Student: The target is a carrier domain-containing protein from Nonomuraea sp. PA05: MLVEKVGEACARRRGGGVTMHVGHGSSALVGSDRSTEDNTVDELHEIVTSLIEKTLGMGVGELDPDTELNAAGLTSLRMVELMTELEERLSIEFPDEMIEPGTFRSARSLTGAVRRLVP

The starting design is a 92-residue minibinder: SSERREFVIDLAEEMEEIIEENDFSPEDKEKAMRMLDELMDVLEKVEDDDEAFARSFSRIKRMLKDLLKKLKKALAKKEKLKKKKEEEEDNN

Predicted complex (target, then binder):
Amino acid sequence: MLVEKVGEACARRRGGGVTMHVGHGSSALVGSDRSTEDNTVDELHEIVTSLIEKTLGMGVGELDPDTELNAAGLTSLRMVELMTELEERLSIEFPDEMIEPGTFRSARSLTGAVRRLVP
Amino acid sequence: SSERREFVIDLAEEMEEIIEENDFSPEDKEKAMRMLDELMDVLEKVEDDDEAFARSFSRIKRMLKDLLKKLKKALAKKEKLKKKKEEEEDNN
């Protein structure tokens, strides 16, 4: 549909396949091998990862912290959408110099940037 | 710097497609297109000047975020009306 066409245009520039979305943000998907009782995992990383997965239409736990997000379908539009959601969710504001592809390279990169912005 | 400039240009093109491919209200479409035109004017003025681009980026960022917010609201309104129409069909 509309989002599909936008993603297709970005894929042409990246030369990668466009992520098709079914439009339902199912968060109950598998990714179960590390559901240990130890929830000392960085809470901020979990929030960032979850929003990326929602934006890309991925299942919970499918996103590796070092996966290159452009290869996973993070188009320029999705990147701004993700940034806006993070700013709203965490009550932060990305400074101008952070608005560039390197910041959104991976969940690890974005988490690091967000961590520097939260009080 | 050319990566950040290209990123912004790509984003503006994607937003233009969204505006043109959706049946937004004439008021919403006109406002969105005016905001996009202003953005494109800024980008054109700084096309080969990285320092000028950097000076203009704060305005660019604000305009992109405002336009995205407007587009998301317009898309959500259309999606809500679409779901309501489908639910009426199922109930009847």

How does it sit?

Tutor: Every structure and binding outcome here is computed, not measured. The binder lays its first and third helices against the target. Its Phe7, Leu11, Phe57 and Leu68 cover a hydrophobic patch formed by the target's Leu77, Met79, Val80 and Ile99. Around that, binder Lys61, Lys65 and Lys72 pair with target Asp96, Glu87 and Glu85. This design is our first template, and any step that improves on the template replaces it.

Student: With glutamine in place of Arg4 and phenylalanine in place of Lys61, is it a poorer binder?

Tutor: No, it is predicted to be better, and both edits carry forward. In the first helix, Gln4 keeps arginine's hydrogen bond to the backbone of target Asp96 and adds one to that of Ile99. In the third, Phe61 gives up lysine's bonds to target Asp96 and Phe94 but lies against Val80, Met83 and Ile99. The binder also shifts, and either edit could be responsible.

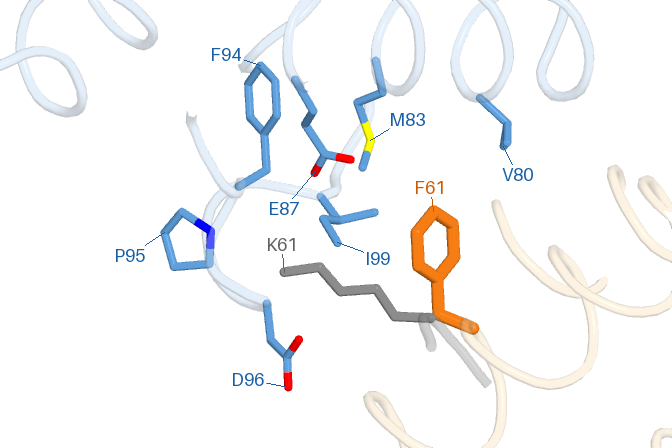
Phenylalanine (orange, new) in place of Lys61 (gray, old), with target residues including Val80, Met83, Asp96 and Ile99 in blue. Only one of the repeated predictions is pictured each time, with dashes for its possible hydrogen bonds; a bond that most other predictions lack is treated as absent in the text.

Student: Do glutamine in place of Asn22 and methionine in place of Leu75 leave binding unchanged?

Tutor: Yes, predicted binding is about the same, so the template stays. Loop position 22 has no lasting contact either way. Met75, in the third helix, loses leucine's contact with target Leu2 as the binder moves, suggesting that contact matters little.

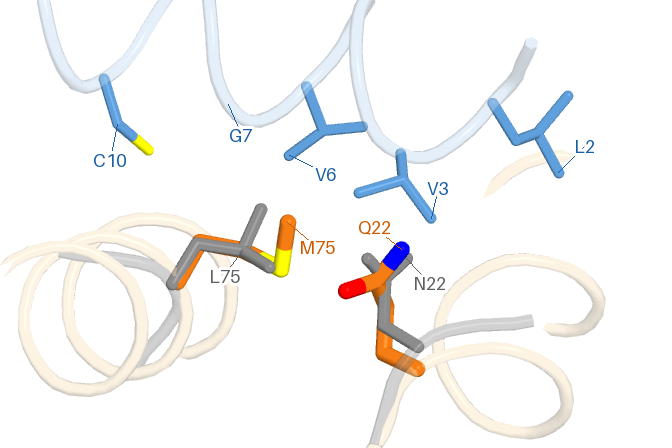
Methionine in place of Leu75 and glutamine in place of Asn22, overlaid, with target Leu2, Val3 and Val6.

Student: What does aspartate in place of Glu38 do to complex formation?

Tutor: It is predicted to leave it unaffected, and is not kept. Neither acid engages the target from this spot on the second helix.

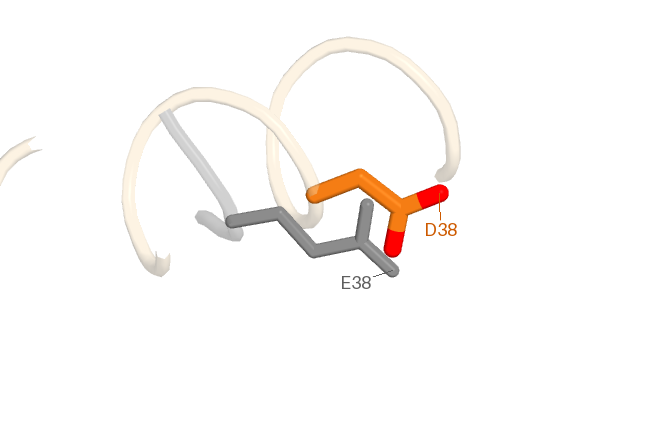
Aspartate in place of Glu38, with no target residue close enough to show.

Student: Could phenylalanine in place of Glu3 boost binding?

Tutor: Yes, a boost is predicted, and Phe3 joins the template. The first-helix glutamate sat near the target's Glu100, like charge against like. The ring instead rests on Ile99, Glu100 and Pro101, so it plausibly both relieves repulsion and buries more surface.

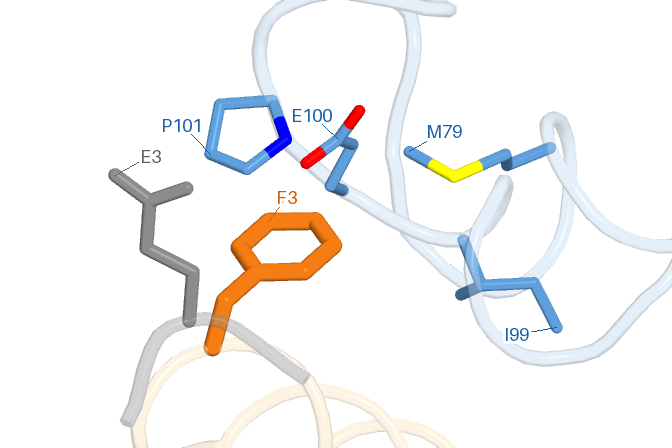
Phenylalanine in place of Glu3, beside target Ile99, Glu100 and Pro101.

Student: Is valine in place of Ala76 likely to gain or lose affinity?

Tutor: Neither; predicted affinity holds, as does the template. Alanine made no persistent contact from the third helix, and valine only grazes target Met20 and Val22 in a shifted arrangement.

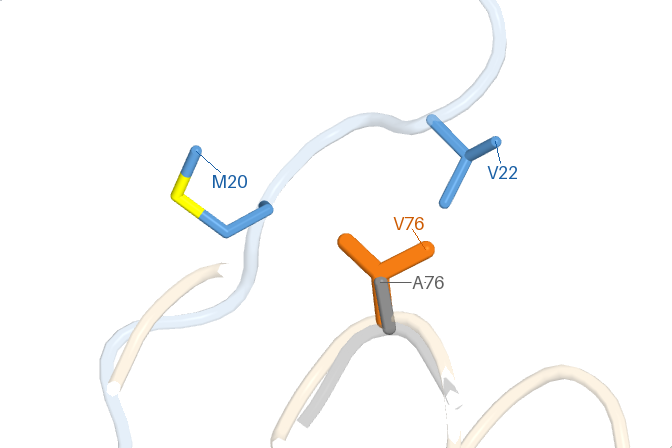
Valine in place of Ala76, overlaid, near target Met20 and Val22.

Student: Would you expect tyrosine in place of Lys65 and methionine in place of Lys72 to loosen the hold?

Tutor: Yes, the modelled hold loosens greatly, and both are dropped. In the template, Lys65 brushes target Val80 and Lys72 touches Val3. Tyr65 meets Val80 and hydrogen-bonds to Glu87, while Met72 just skims Thr84. But the binder moves, parting its Gln4 from target Asp96 and its Phe7 from Val80. Removing positive charge from the third helix beside an acidic surface may also hurt, though the edits cannot be separated.

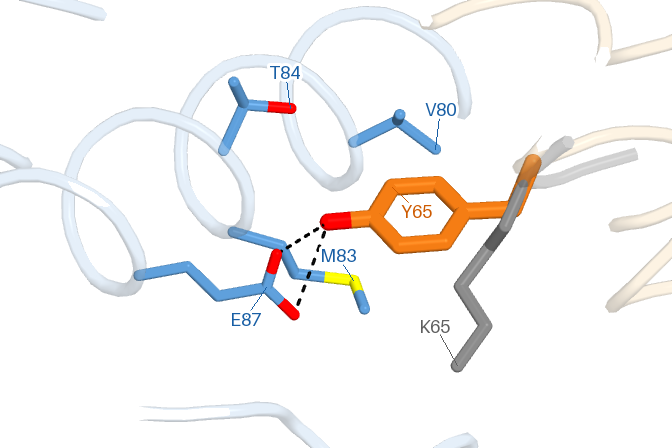
Tyrosine in place of Lys65, overlaid, with target Val80, Met83, Thr84 and Glu87.

Student: With isoleucine in place of Phe3 and phenylalanine in place of Glu17, is it a poorer binder?

Tutor: Yes, it is predicted to be poorer, so we keep the template. Ile3 retains target Pro101 but not Ile99 or Glu100, and binder Phe7 and Glu14 lose packing too. Position 17, further along the first helix, makes no regular contact before or after. The reduced coverage may be the cause, but neither edit appears alone.

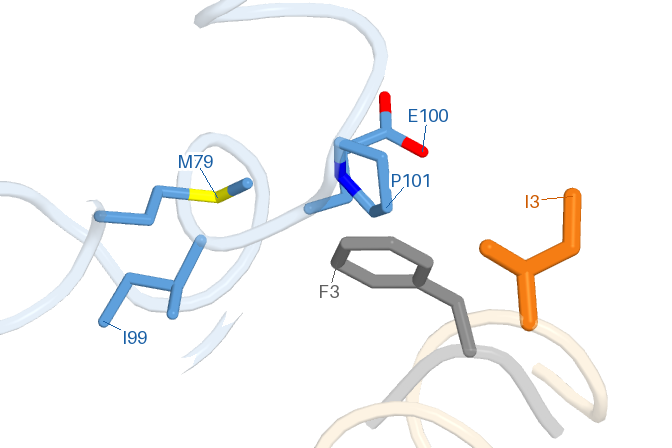
Isoleucine in place of Phe3, beside target Ile99, Glu100 and Pro101.

Student: Does histidine in place of Phe57 leave binding unchanged?

Tutor: No, computed binding falls sharply, and Phe57 stays. From the third helix it lies against target Asp96 and Ile99, whereas histidine reaches only Asp96. The binder shifts, and its Phe61 leaves target Val80 and Met83. A smaller, more polar ring probably supports this hydrophobic cluster poorly.

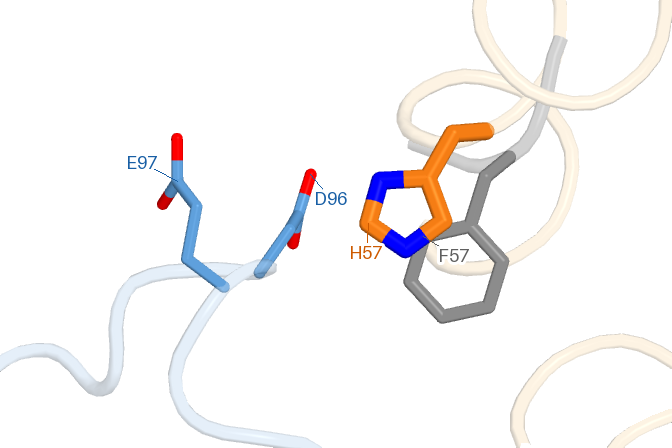
Histidine in place of Phe57, overlaid, near target Asp96 and Glu97.

Student: What does arginine in place of Leu11 do to complex formation?

Tutor: It is predicted to disfavour it strongly, so the edit is discarded. Arginine touches the same target residues from the first helix, Ser76, Leu77 and Val80, but brings a charge onto a largely greasy patch, which is probably costly. The binder repositions, and its Phe7 loses target Ser76 and Ile99.

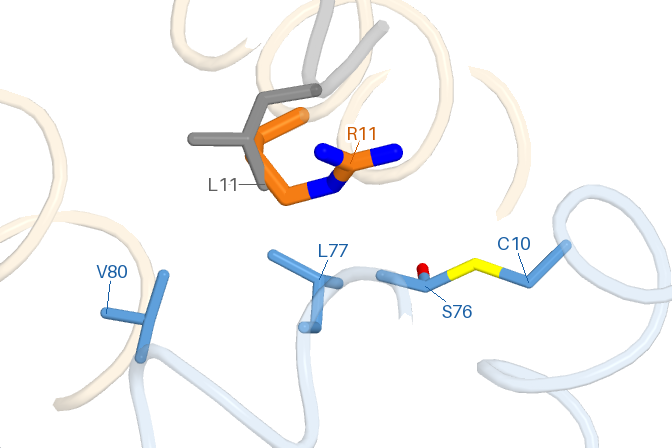
Arginine in place of Leu11, against target Ser76, Leu77 and Val80.

Student: Could threonine in place of Leu11, with alanine in place of Glu79, boost binding?

Tutor: Yes, binding is expected to rise, and both enter the template. Thr11 touches only target Leu77, and Ala79, in the third helix, gives up glutamate's contact with Leu2. Meanwhile binder Met15 reaches target Leu77, Lys65 pairs with Glu87, and Leu68 trades Leu77 for Glu81. A smaller residue at 11 may let the helices settle, but the credit belongs to the pair.

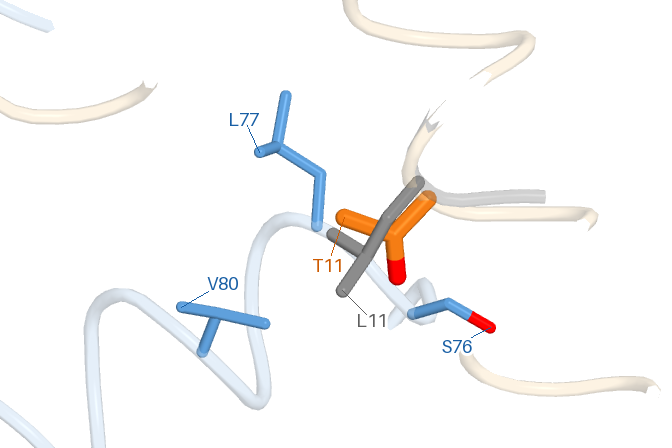
Threonine in place of Leu11, with target Ser76, Leu77 and Val80.

Student: Are isoleucine in place of Thr11 and aspartate in place of Asn22 likely to gain or lose affinity?

Tutor: They are predicted to lose it, and neither is kept. Ile11 adds target Ser76 and Val80 to the Leu77 contact, yet binder Glu14 loses its hydrogen bond to target Thr75. Position 22 stays out of steady contact. This step alone cannot assign the loss.

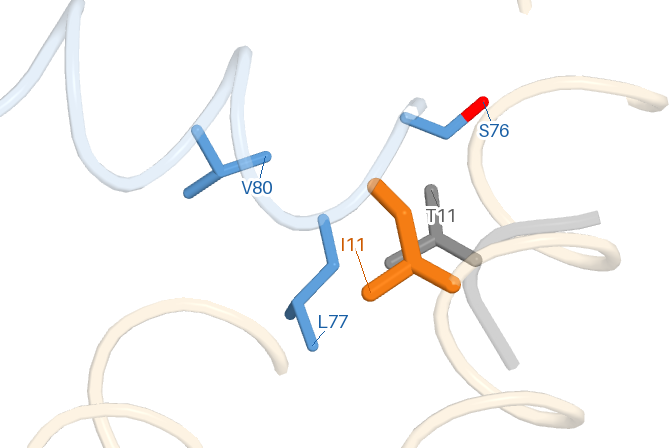
Isoleucine in place of Thr11, with target Ser76, Leu77 and Val80.

Student: Would you expect lysine in place of Phe3 and threonine in place of Asn22 to loosen the hold?

Tutor: No, the modelled hold is about the same, and the template stands. Phe3 covered target Met79, Ile99, Glu100 and Pro101; lysine only brushes the last two, and Thr22, like asparagine, has no settled partner. Binder Phe7 picks up Pro101, which may compensate, as may a positive charge near Glu100.

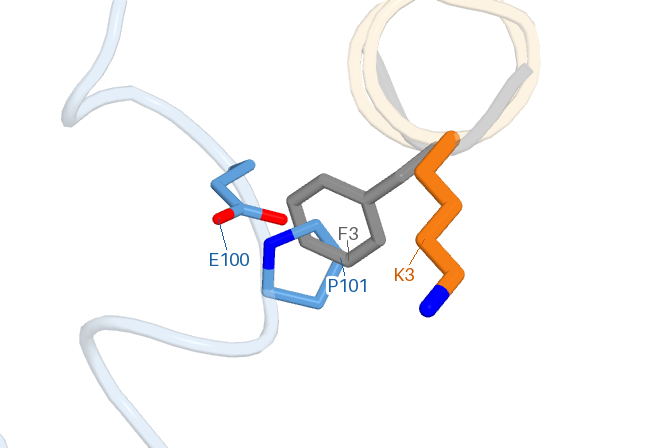
Lysine in place of Phe3, overlaid, near target Glu100 and Pro101.

Student: With serine in place of Asn91, is it a poorer binder?

Tutor: No, it is predicted to be equivalent, so Asn91 remains. Neither residue engages the target from the far end of the third helix.

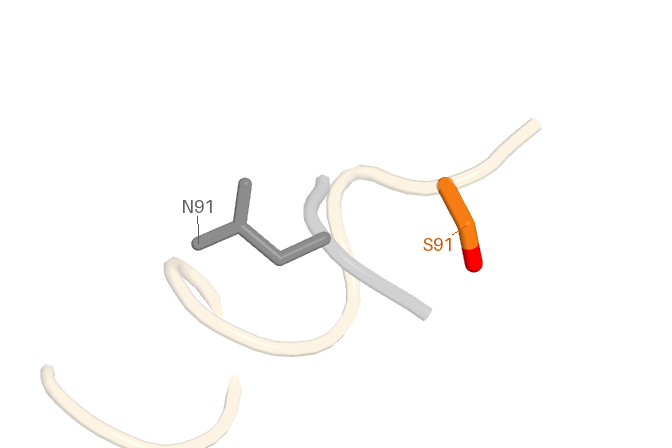
Serine in place of Asn91, overlaid, with no target residue close enough to show.

Student: Does aspartate in place of Asn22, by itself, leave binding unchanged?

Tutor: No, predicted binding goes down, and Asn22 stays. Neither side chain holds on to the target, and binder Phe7 even gains target Met83, so the contacts offer no explanation. It does mean that Ile11 need not have caused the earlier loss.

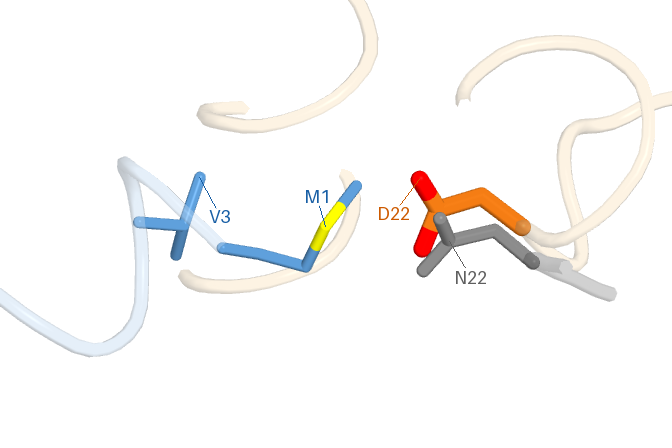
Aspartate in place of Asn22, near target Met1 and Val3.

Student: What do tyrosine in place of Glu14 and arginine in place of Lys65 do to complex formation?

Tutor: They are predicted to disfavour it, so the template is unchanged. Glu14, in the first helix, hydrogen-bonds to target Thr75 and the backbone of Leu77; tyrosine merely leans on them. Arg65 preserves the salt bridge to Glu87. The binder shifts, and its Gln4 loses the bond to target Ile99. I suspect the tyrosine, but it is not isolated.

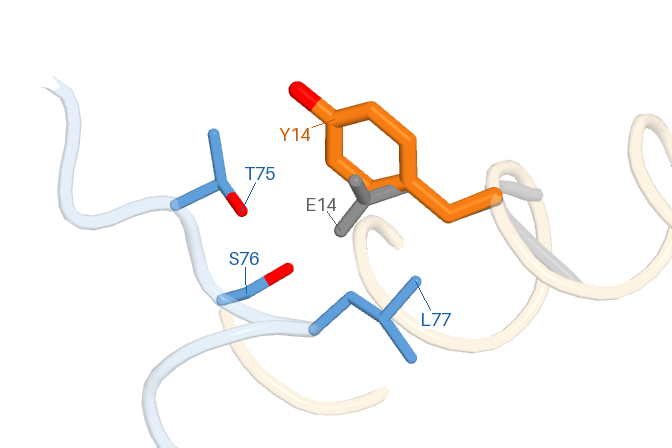
Tyrosine in place of Glu14, overlaid, with target Thr75, Ser76 and Leu77.

Student: Could arginine in place of Phe61 boost binding?

Tutor: Yes, binding is predicted to improve, and Arg61 is kept. As the binder shifts, it gives up the ring's contacts with target Val80 and Met83, but forms salt bridges to Glu87 and Asp96, hydrogen-bonds to the backbone of Phe94, and lies along Phe94 and Ile99. Its broad guanidinium group can apparently span both acids, where the original lysine paired only with Asp96.

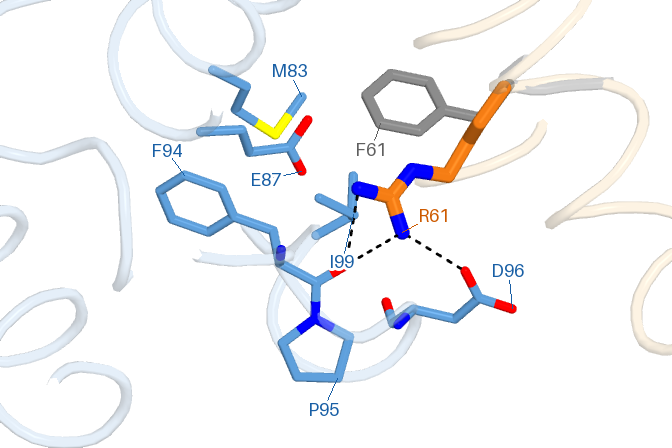
Arginine in place of Phe61, overlaid, with target Glu87, Phe94, Asp96 and Ile99.

Student: Which design is best overall?

Tutor: This last template, carrying Phe3, Gln4, Thr11, Arg61 and Ala79: SSFQREFVIDTAEEMEEIIEENDFSPEDKEKAMRMLDELMDVLEKVEDDDEAFARSFSRIRRMLKDLLKKLKKALAKKAKLKKKKEEEEDNN

It is predicted to bind far better than the start, with a confidently modelled interface.

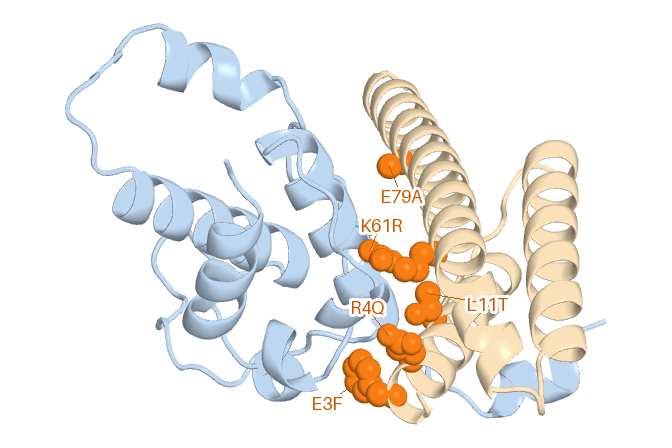
The final complex, target pale blue and binder pale orange, with side chains that differ from the start as orange spheres.

Student: So what does this target want?

Tutor: The predictions favour aromatic rings at binder positions 3, 7 and 57 around target Ile99, although lysine at 3 was tolerated alongside Thr22. They favour an uncharged residue at 11 beside target Leu77, with threonine in the best design. At the polar rim, they favour binder Gln4 and Glu14 bonding to the target's backbone, Arg61 between target Glu87 and Asp96, and lysines at 65 and 72 facing Glu87 and Glu81, though of these only Arg61 was tested alone. They argue against acids at binder positions 3 and 22, arginine at 11, histidine at 57, and replacing both those lysines with neutral residues.